Our starting design is a 66-residue minibinder modelled against MopA, a molybdenum-pterin-binding protein from Pandoraea. The structures and binding effects we discuss are all computed, so treat them as plausible estimates rather than measurements.

Target sequence: MPAERRSGKTGAAGAADAPQAVPKTPAQPGVAGYDVRVRIRDGDAPVFGPGRLTLLRAIDETGSISAAARGMGMSYRRAWLLVEAMNHEFREPLVTRHIGGVSGGGAQLTPFAQNLTAHYDTLVREIRSLLDAHVPTFDAYLKGRPVQDPDDA

Starting binder: GKKRIKFKFKFKLPVGGRSIQIEIDITFEVNDDDDDVEEVKELLKTFIWIALEELLKKLKRRARRR

Predicted starting complex, target first:
Amino acid sequence: MPAERRSGKTGAAGAADAPQAVPKTPAQPGVAGYDVRVRIRDGDAPVFGPGRLTLLRAIDETGSISAAARGMGMSYRRAWLLVEAMNHEFREPLVTRHIGGVSGGGAQLTPFAQNLTAHYDTLVREIRSLLDAHVPTFDAYLKGRPVQDPDDA
Amino acid sequence: GKKRIKFKFKFKLPVGGRSIQIEIDITFEVNDDDDDVEEVKELLKTFIWIALEELLKKLKRRARRR
Repeated sequence: MPAERRSGKTGAAGAADAPQAVPKTPAQPGVAGYDVRVRIRDGDAPVFGPGRLTLLRAIDETGSISAAARGMGMSYRRAWLLVEAMNHEFREPLVTRHIGGVSGGGAQLTPFAQNLTAHYDTLVREIRSLLDAHVPTFDAYLKGRPVQDPDDA
Repeated sequence: GKKRIKFKFKFKLPVGGRSIQIEIDITFEVNDDDDDVEEVKELLKTFIWIALEELLKKLKRRARRR
């Protein structure tokens, strides 16, 4: 009855997702890989997280909110509202836009946003580093799996 | 096959008068075996919590740098 057995897919090639079966984390026989996502909230209000990070990076890459939204499969209106929310929530704006005649284009990250995204990336890397240190030990507790490759140990 | 085991951890940080929470979602892809998935899940949760304890200490220090 309790069939929580979902066939593992290769990790989604989605806008926000890391590569499937992360090769930089050496997967052992029991654990093929893992993904880490961090969300920051103020009370119940979302402040920052993987979706907002992906949008900021897409804006940084394309120079355009409209192109960023398109690449993420997100409507322009939704991307615009997220940018507006972020610029309102933080003490400095995250995205500046061209005024006037450039339709859906002419956006760039502020230095404040560049620092914020770098800090967020550092936090995620620290979490992954801690998991990397402990995940092989977890594998020893999974039923039916070798504890360690005898030739490795 | 393979299956995905998901964990969610929530931490509250004292940042001035704000109620800041950090939610960490971790998804493992594990090779499907049999039985006892819930027992394995609880063991993994315990080990992940231990690993995150060090991070929690660091985050509390960083929250005070404002």

The binder lays its second strand alongside a target strand, pairing backbones along the stretch from the target's Gly30 to Gly43. There, the binder's Glu23 and Asp25 form salt bridges with the target's Arg41 and Arg39. The binder's helix covers a neighbouring, largely hydrophobic surface that includes the target's Leu123, Ile127, Leu131 and Phe138. Each variant is built on the best design so far, the current lead, and compared with it.

## Position 2

We begin with isoleucine in place of Lys2, a first-strand residue that only grazes the target's Ala32. The resulting binder is predicted to be about as tight as the starting design, which stays the lead. The isoleucine finds no lasting partner, and although the binder settles a little differently, the lysine seems to contribute little.

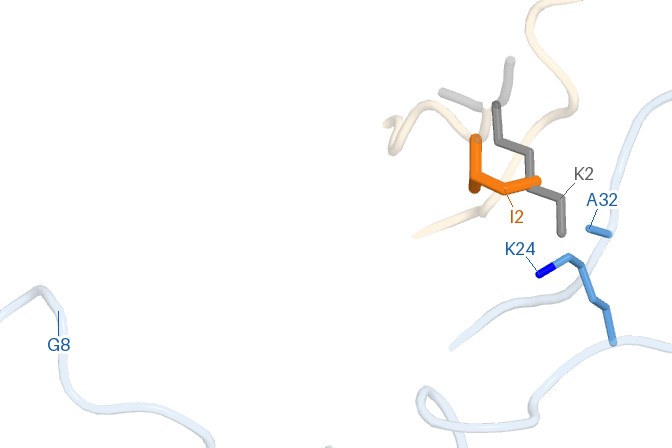
Isoleucine (orange) in place of Lys2 (gray), with the target's Gly8, Lys24 and Ala32 in blue. Each close-up shows one of several predicted models, with close polar atoms joined by dashes; a bond that most other predictions lack is treated as absent in the text.

## Positions 23 and 29

Now we put aspartate in place of both Glu23 and Glu29. Glu23 pairs with the backbone of the target's Arg39 and bridges to Arg41, while Glu29 pairs with Ala32 and Gly33. These mutations leave predicted binding much the same. The shorter side chains lose their contacts with Arg41 and Ala32, but the backbone hydrogen bonds survive, which may be what matters most.

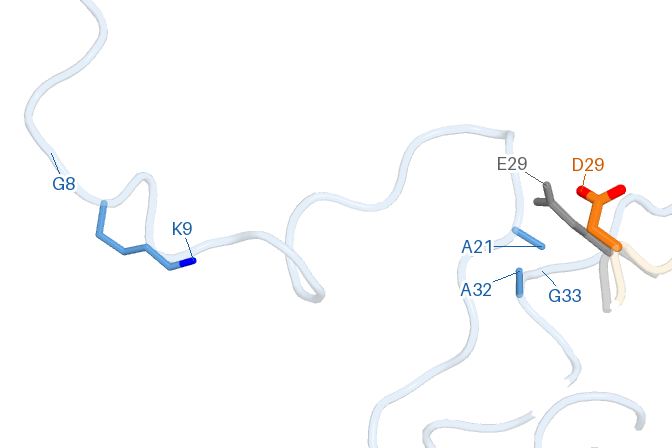
Aspartate in place of Glu29, with target residues including Ala32 and Gly33.

## Positions 48 and 51

On the helix, we try methionine in place of Ile48, which rests on the target's Leu131, and tyrosine in place of Ala51, which meets Leu130 and His134. The computed consequence for complex formation is negligible. Both keep their partners, and the methionine also reaches Phe138. Apparently there is room for bulk here, but little reward.

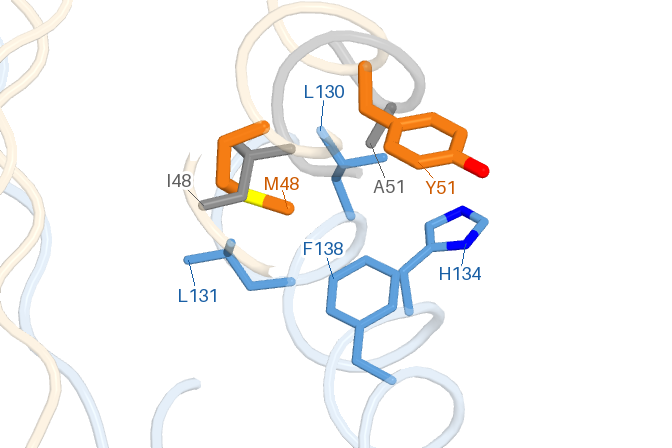
Methionine in place of Ile48 and tyrosine in place of Ala51, with the target's Leu130, Leu131, His134 and Phe138.

## Positions 21 and 52

This variant has alanine in place of Gln21 and isoleucine in place of Leu52. Gln21 hydrogen-bonds to the backbone of the target's Arg41 and Gly43, while Leu52 brushes Ile127. The result is predicted to bind about as tightly as the current lead. Alanine keeps only the Arg41 pairing and the isoleucine has no regular contact, suggesting that neither original side chain is essential.

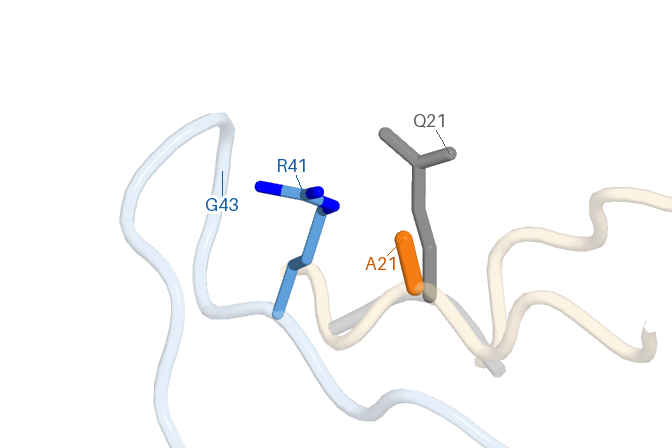
Alanine in place of Gln21, with the target's Arg41 and Gly43.

## Position 3

Next is arginine in place of Lys3, a first-strand residue with no persistent target contact. The mutation makes no real difference to predicted binding. Arginine keeps the charge and likewise stays out of the interface.

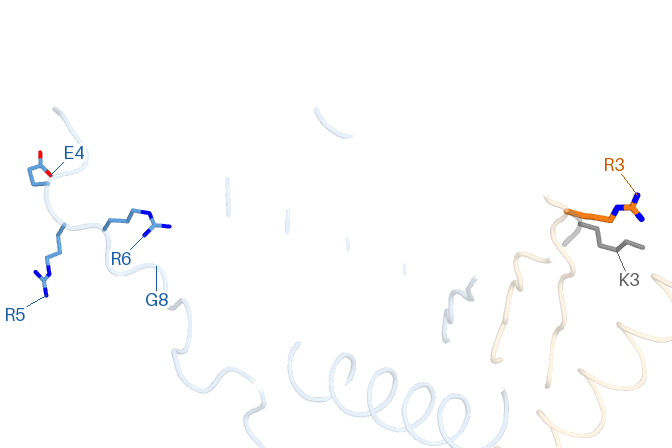
Arginine in place of Lys3, with the target's Glu4, Arg5, Arg6 and Gly8.

## Position 23

Consider proline in place of Glu23, the strand residue engaging the target's Arg39 and Arg41. For complex formation, the prediction is a loss. Proline touches both arginines and retains a backbone hydrogen bond to Arg39, but the salt bridge goes. Since the earlier aspartate variant shed that bridge harmlessly, the likelier trouble is proline's backbone, which lacks an amide hydrogen and fits poorly in a paired strand.

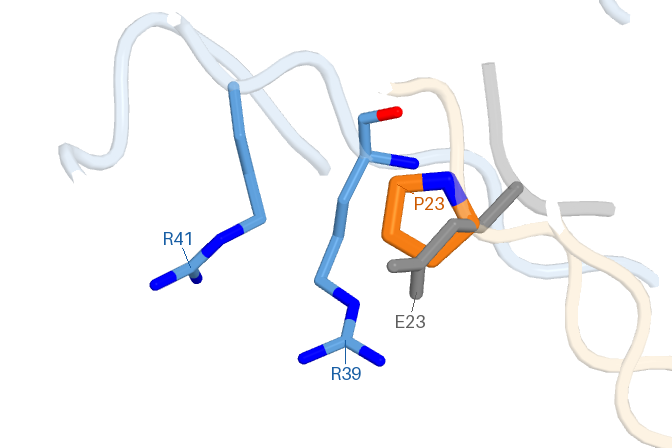
Proline in place of Glu23, with the target's Arg39 and Arg41.

## Position 18

Here we evaluate glutamine in place of Arg18, a loop residue that forms a salt bridge with the target's Asp42. This binder is predicted to be looser than the current lead. The neutral glutamine loses touch with the target, the binder moves, and its Ser19 and Ile20 let go of Gly43 and Asp42. The charge pair probably anchors this end of the strand.

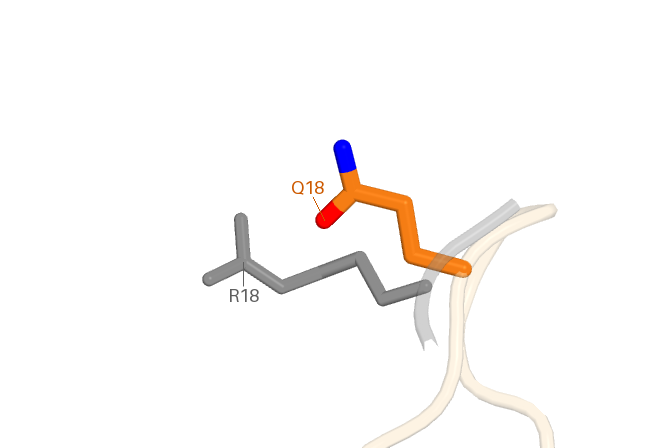
Glutamine in place of Arg18, with the old binder overlaid on the new pose and no target residue near enough to draw.

## Positions 21 and 23

We combine lysine in place of Gln21 with aspartate in place of Glu23. The original residues both contact the target's Arg41, with Gln21 also bonding to Gly43 and Glu23 to Arg39. Together the mutations improve predicted binding, and this variant becomes the current lead.

Lys21 lies against Arg41 and Gly43 and gains a salt bridge with the target's Asp44, while Asp23 bridges to Arg41. That arrangement plausibly outweighs the repulsion between Lys21 and Arg41, though we cannot credit either mutation alone.

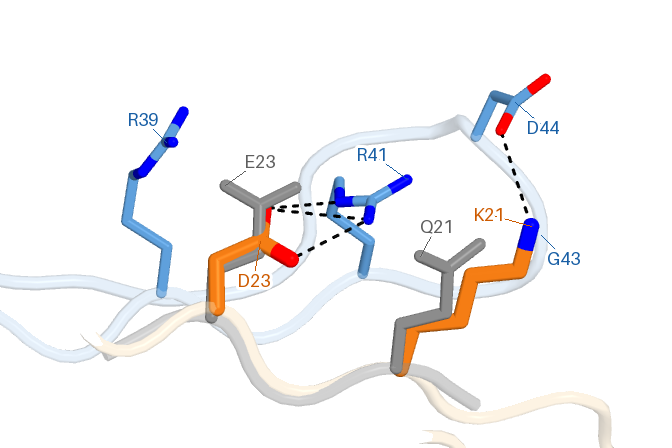
Lysine in place of Gln21 and aspartate in place of Glu23, with the target's Arg39, Arg41, Gly43 and Asp44.

## Positions 27 and 31

Further along the strand come serine in place of Thr27 and tyrosine in place of Asn31. Thr27 pairs with the target's Asp35, and Asn31 bonds to the backbone of Gln28 and Gly30. We see no appreciable computed change in complex formation. Both keep their strand pairing, and tyrosine trades the Gln28 bond for contact with Gly30 and Ala32, perhaps an even exchange.

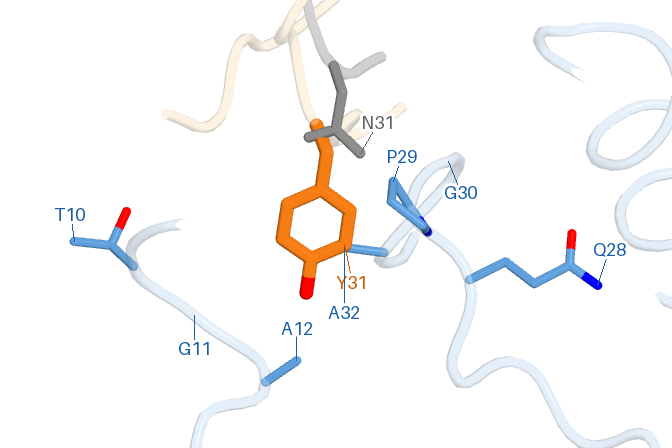
Tyrosine in place of Asn31, with target residues including Gln28, Gly30 and Ala32.

## Position 33

Now take glutamine in place of Asp33, a loop residue that bridges to the target's Arg145 in the starting design but has no firm partner in the current lead. The variant is predicted to be about equally tight. Glutamine merely skims the target's Lys143, so little seems to be at stake.

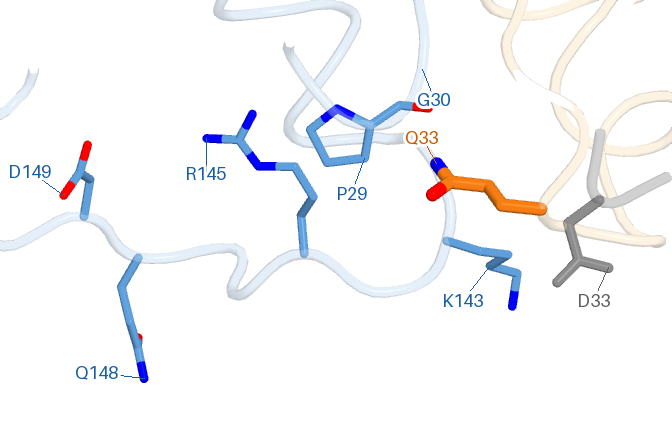
Glutamine in place of Asp33, with target residues including Lys143 and Arg145.

## Position 23, from aspartate

We put proline in place of Asp23, which pairs with the target's Arg39 and bridges to Arg41. This makes predicted binding far worse. Proline again touches both arginines without offering a charge, and the binder's neighbouring Ile24 moves from the target's Ile127 to Val38. Ile24 meets Val38 in both proline variants, consistent with a local distortion of the strand.

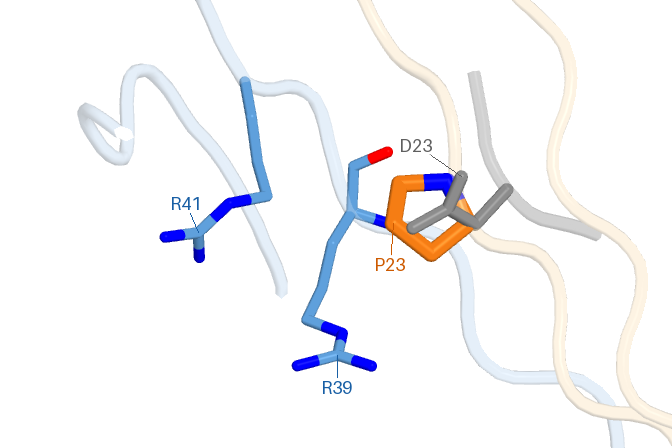
Proline in place of Asp23, with the target's Arg39 and Arg41.

## Position 30

Next comes glutamine in place of Val30, a strand residue nestled against the target's Val31. The computed effect on complex formation is a loss. Glutamine makes no sustained contact, probably because a long polar side chain is a poor substitute in a small hydrophobic patch.

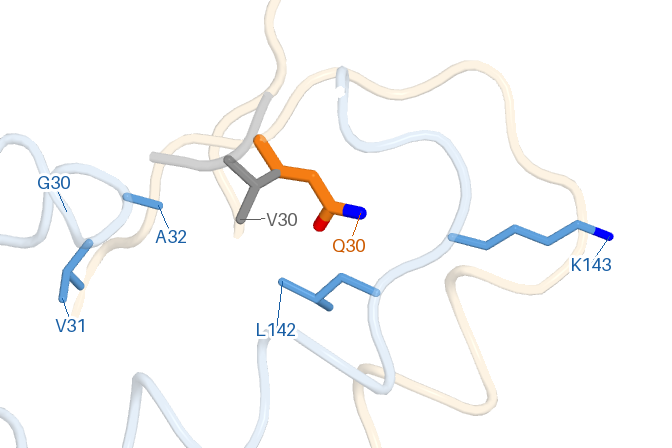
Glutamine in place of Val30, with target residues including Val31 and Leu142.

## Positions 21 and 51

This variant carries glutamate in place of Lys21, which bridges to the target's Asp44, and valine in place of Ala51, which touches Leu130. It is predicted to be a looser binder than the current lead. Glutamate bridges to Arg41 instead of Asp44, and valine adds contact with His134. Losing the Asp44 bridge may be the cost, but valine is also a weaker helix former than alanine, and we cannot separate the two.

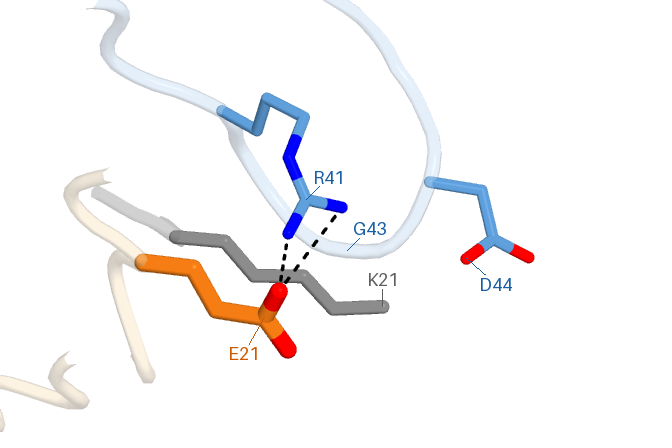
Glutamate in place of Lys21, with the target's Arg41, Gly43 and Asp44.

## Position 36

We try asparagine in place of Asp36, a loop residue that does not engage the target. Predicted binding is essentially unchanged. Asparagine also has no partner, so this charge appears dispensable.

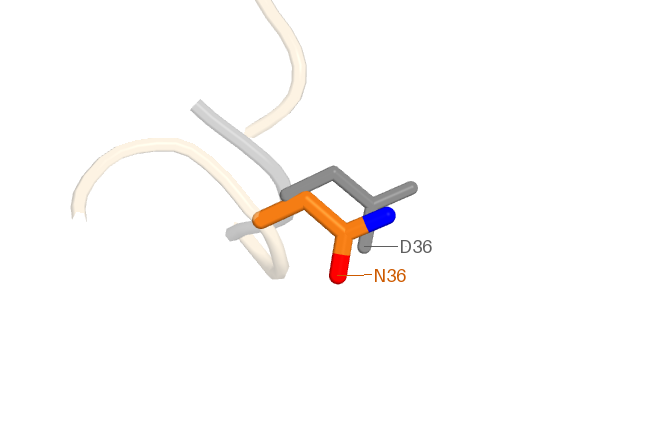
Asparagine in place of Asp36, with the old binder overlaid on the new pose and no target residue close enough to show.

## Position 44

Back on the helix, we have methionine in place of Leu44, which sits against the target's Phe138. The prediction for complex formation is a gain, and we carry this mutation forward. Methionine keeps the same partner, while the binder's Phe28, Val30 and Asn31 pick up contacts with the target's Phe138, Leu142 and Pro29, respectively. Its flexible, unbranched chain may let the surrounding residues settle more closely.

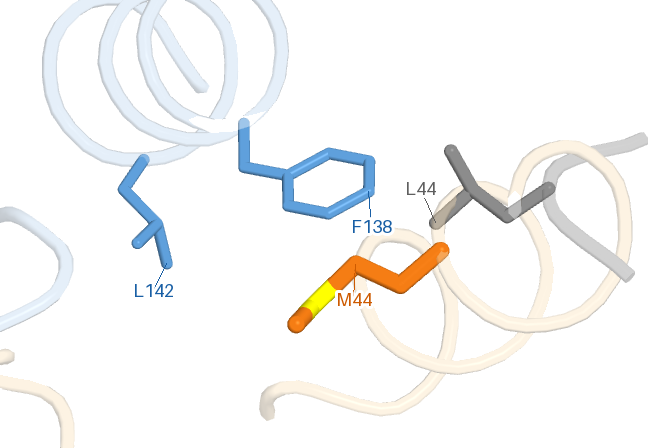
Methionine in place of Leu44, with the target's Phe138 and Leu142.

## Positions 29 and 51

Here we evaluate tyrosine in place of Glu29, which pairs with the target's Ala32 and Gly33, and proline in place of Ala51, beside Leu130. The resulting binder is predicted to be looser than the current lead. Tyrosine adds contacts from Gly33 to Asp35 and proline still meets Leu130, but the binder's Leu55 loses Leu130 and its Asn31 loses Gln28 and Pro29. A proline within the helix is the natural suspect, although it is not tested alone.

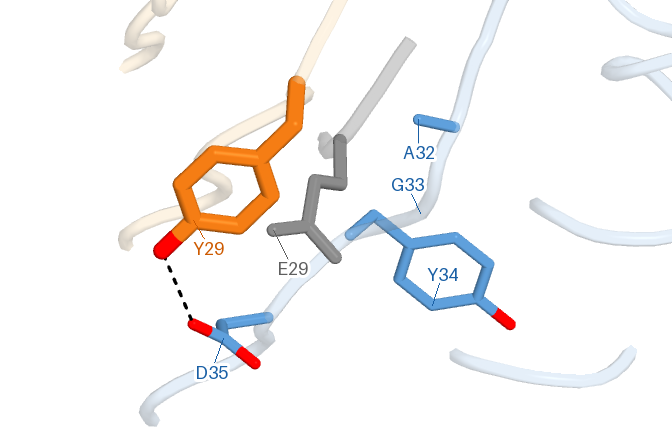
Tyrosine in place of Glu29, with the target's Ala32, Gly33, Tyr34 and Asp35.

## Position 47

Consider glutamine in place of Phe47, a helix residue lying against the target's His134, Thr137 and Phe138. The mutation improves predicted binding, and the variant becomes the current lead. Glutamine keeps His134 and Phe138 but gives up Thr137, while the binder's Phe28 gains contact with Leu131. A slimmer side chain may ease crowding, though the contacts alone do not explain the gain.

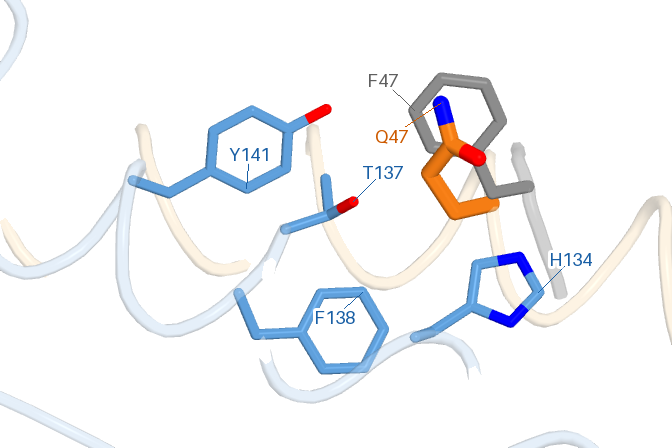
Glutamine in place of Phe47, with the target's His134, Thr137, Phe138 and Tyr141.

## What the target wants

The best design overall combines Lys21, Asp23, Met44 and Gln47. It is predicted to bind far better than the starting design, with an interface modelled with confidence.

Final binder: GKKRIKFKFKFKLPVGGRSIKIDIDITFEVNDDDDDVEEVKELMKTQIWIALEELLKKLKRRARRR

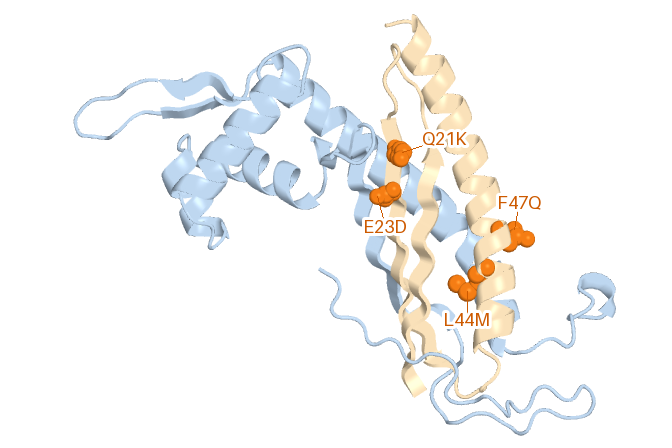
The final complex, with the target in pale blue, the binder in pale orange and the side chains that differ from the start as orange spheres.

The predictions favor an uninterrupted binder strand paired along the target's Gly30 to Gly43, with charges matched at one end. The binder's Arg18 meets Asp42, and Lys21 and Asp23, favored as a pair, meet Asp44 and Arg41. The binder's Asp25, never varied here, bridges to Arg39.

They also favor hydrophobic side chains over the target's Val31, Leu131, Phe138 and Leu142, including the binder's Val30, a flexible methionine at 44 and the untested Phe28. At binder position 47, glutamine is preferred to the bulkier phenylalanine. Further along the helix, the binder's Leu52, Leu55 and Leu59 cover the target's Leu123, Ile127 and Leu130.

On this evidence, avoid proline at binder position 23 and probably within the helix, and avoid neutralizing Arg18 or making Val30 polar. Expect little from changes at peripheral positions such as 2, 3, 33 and 36.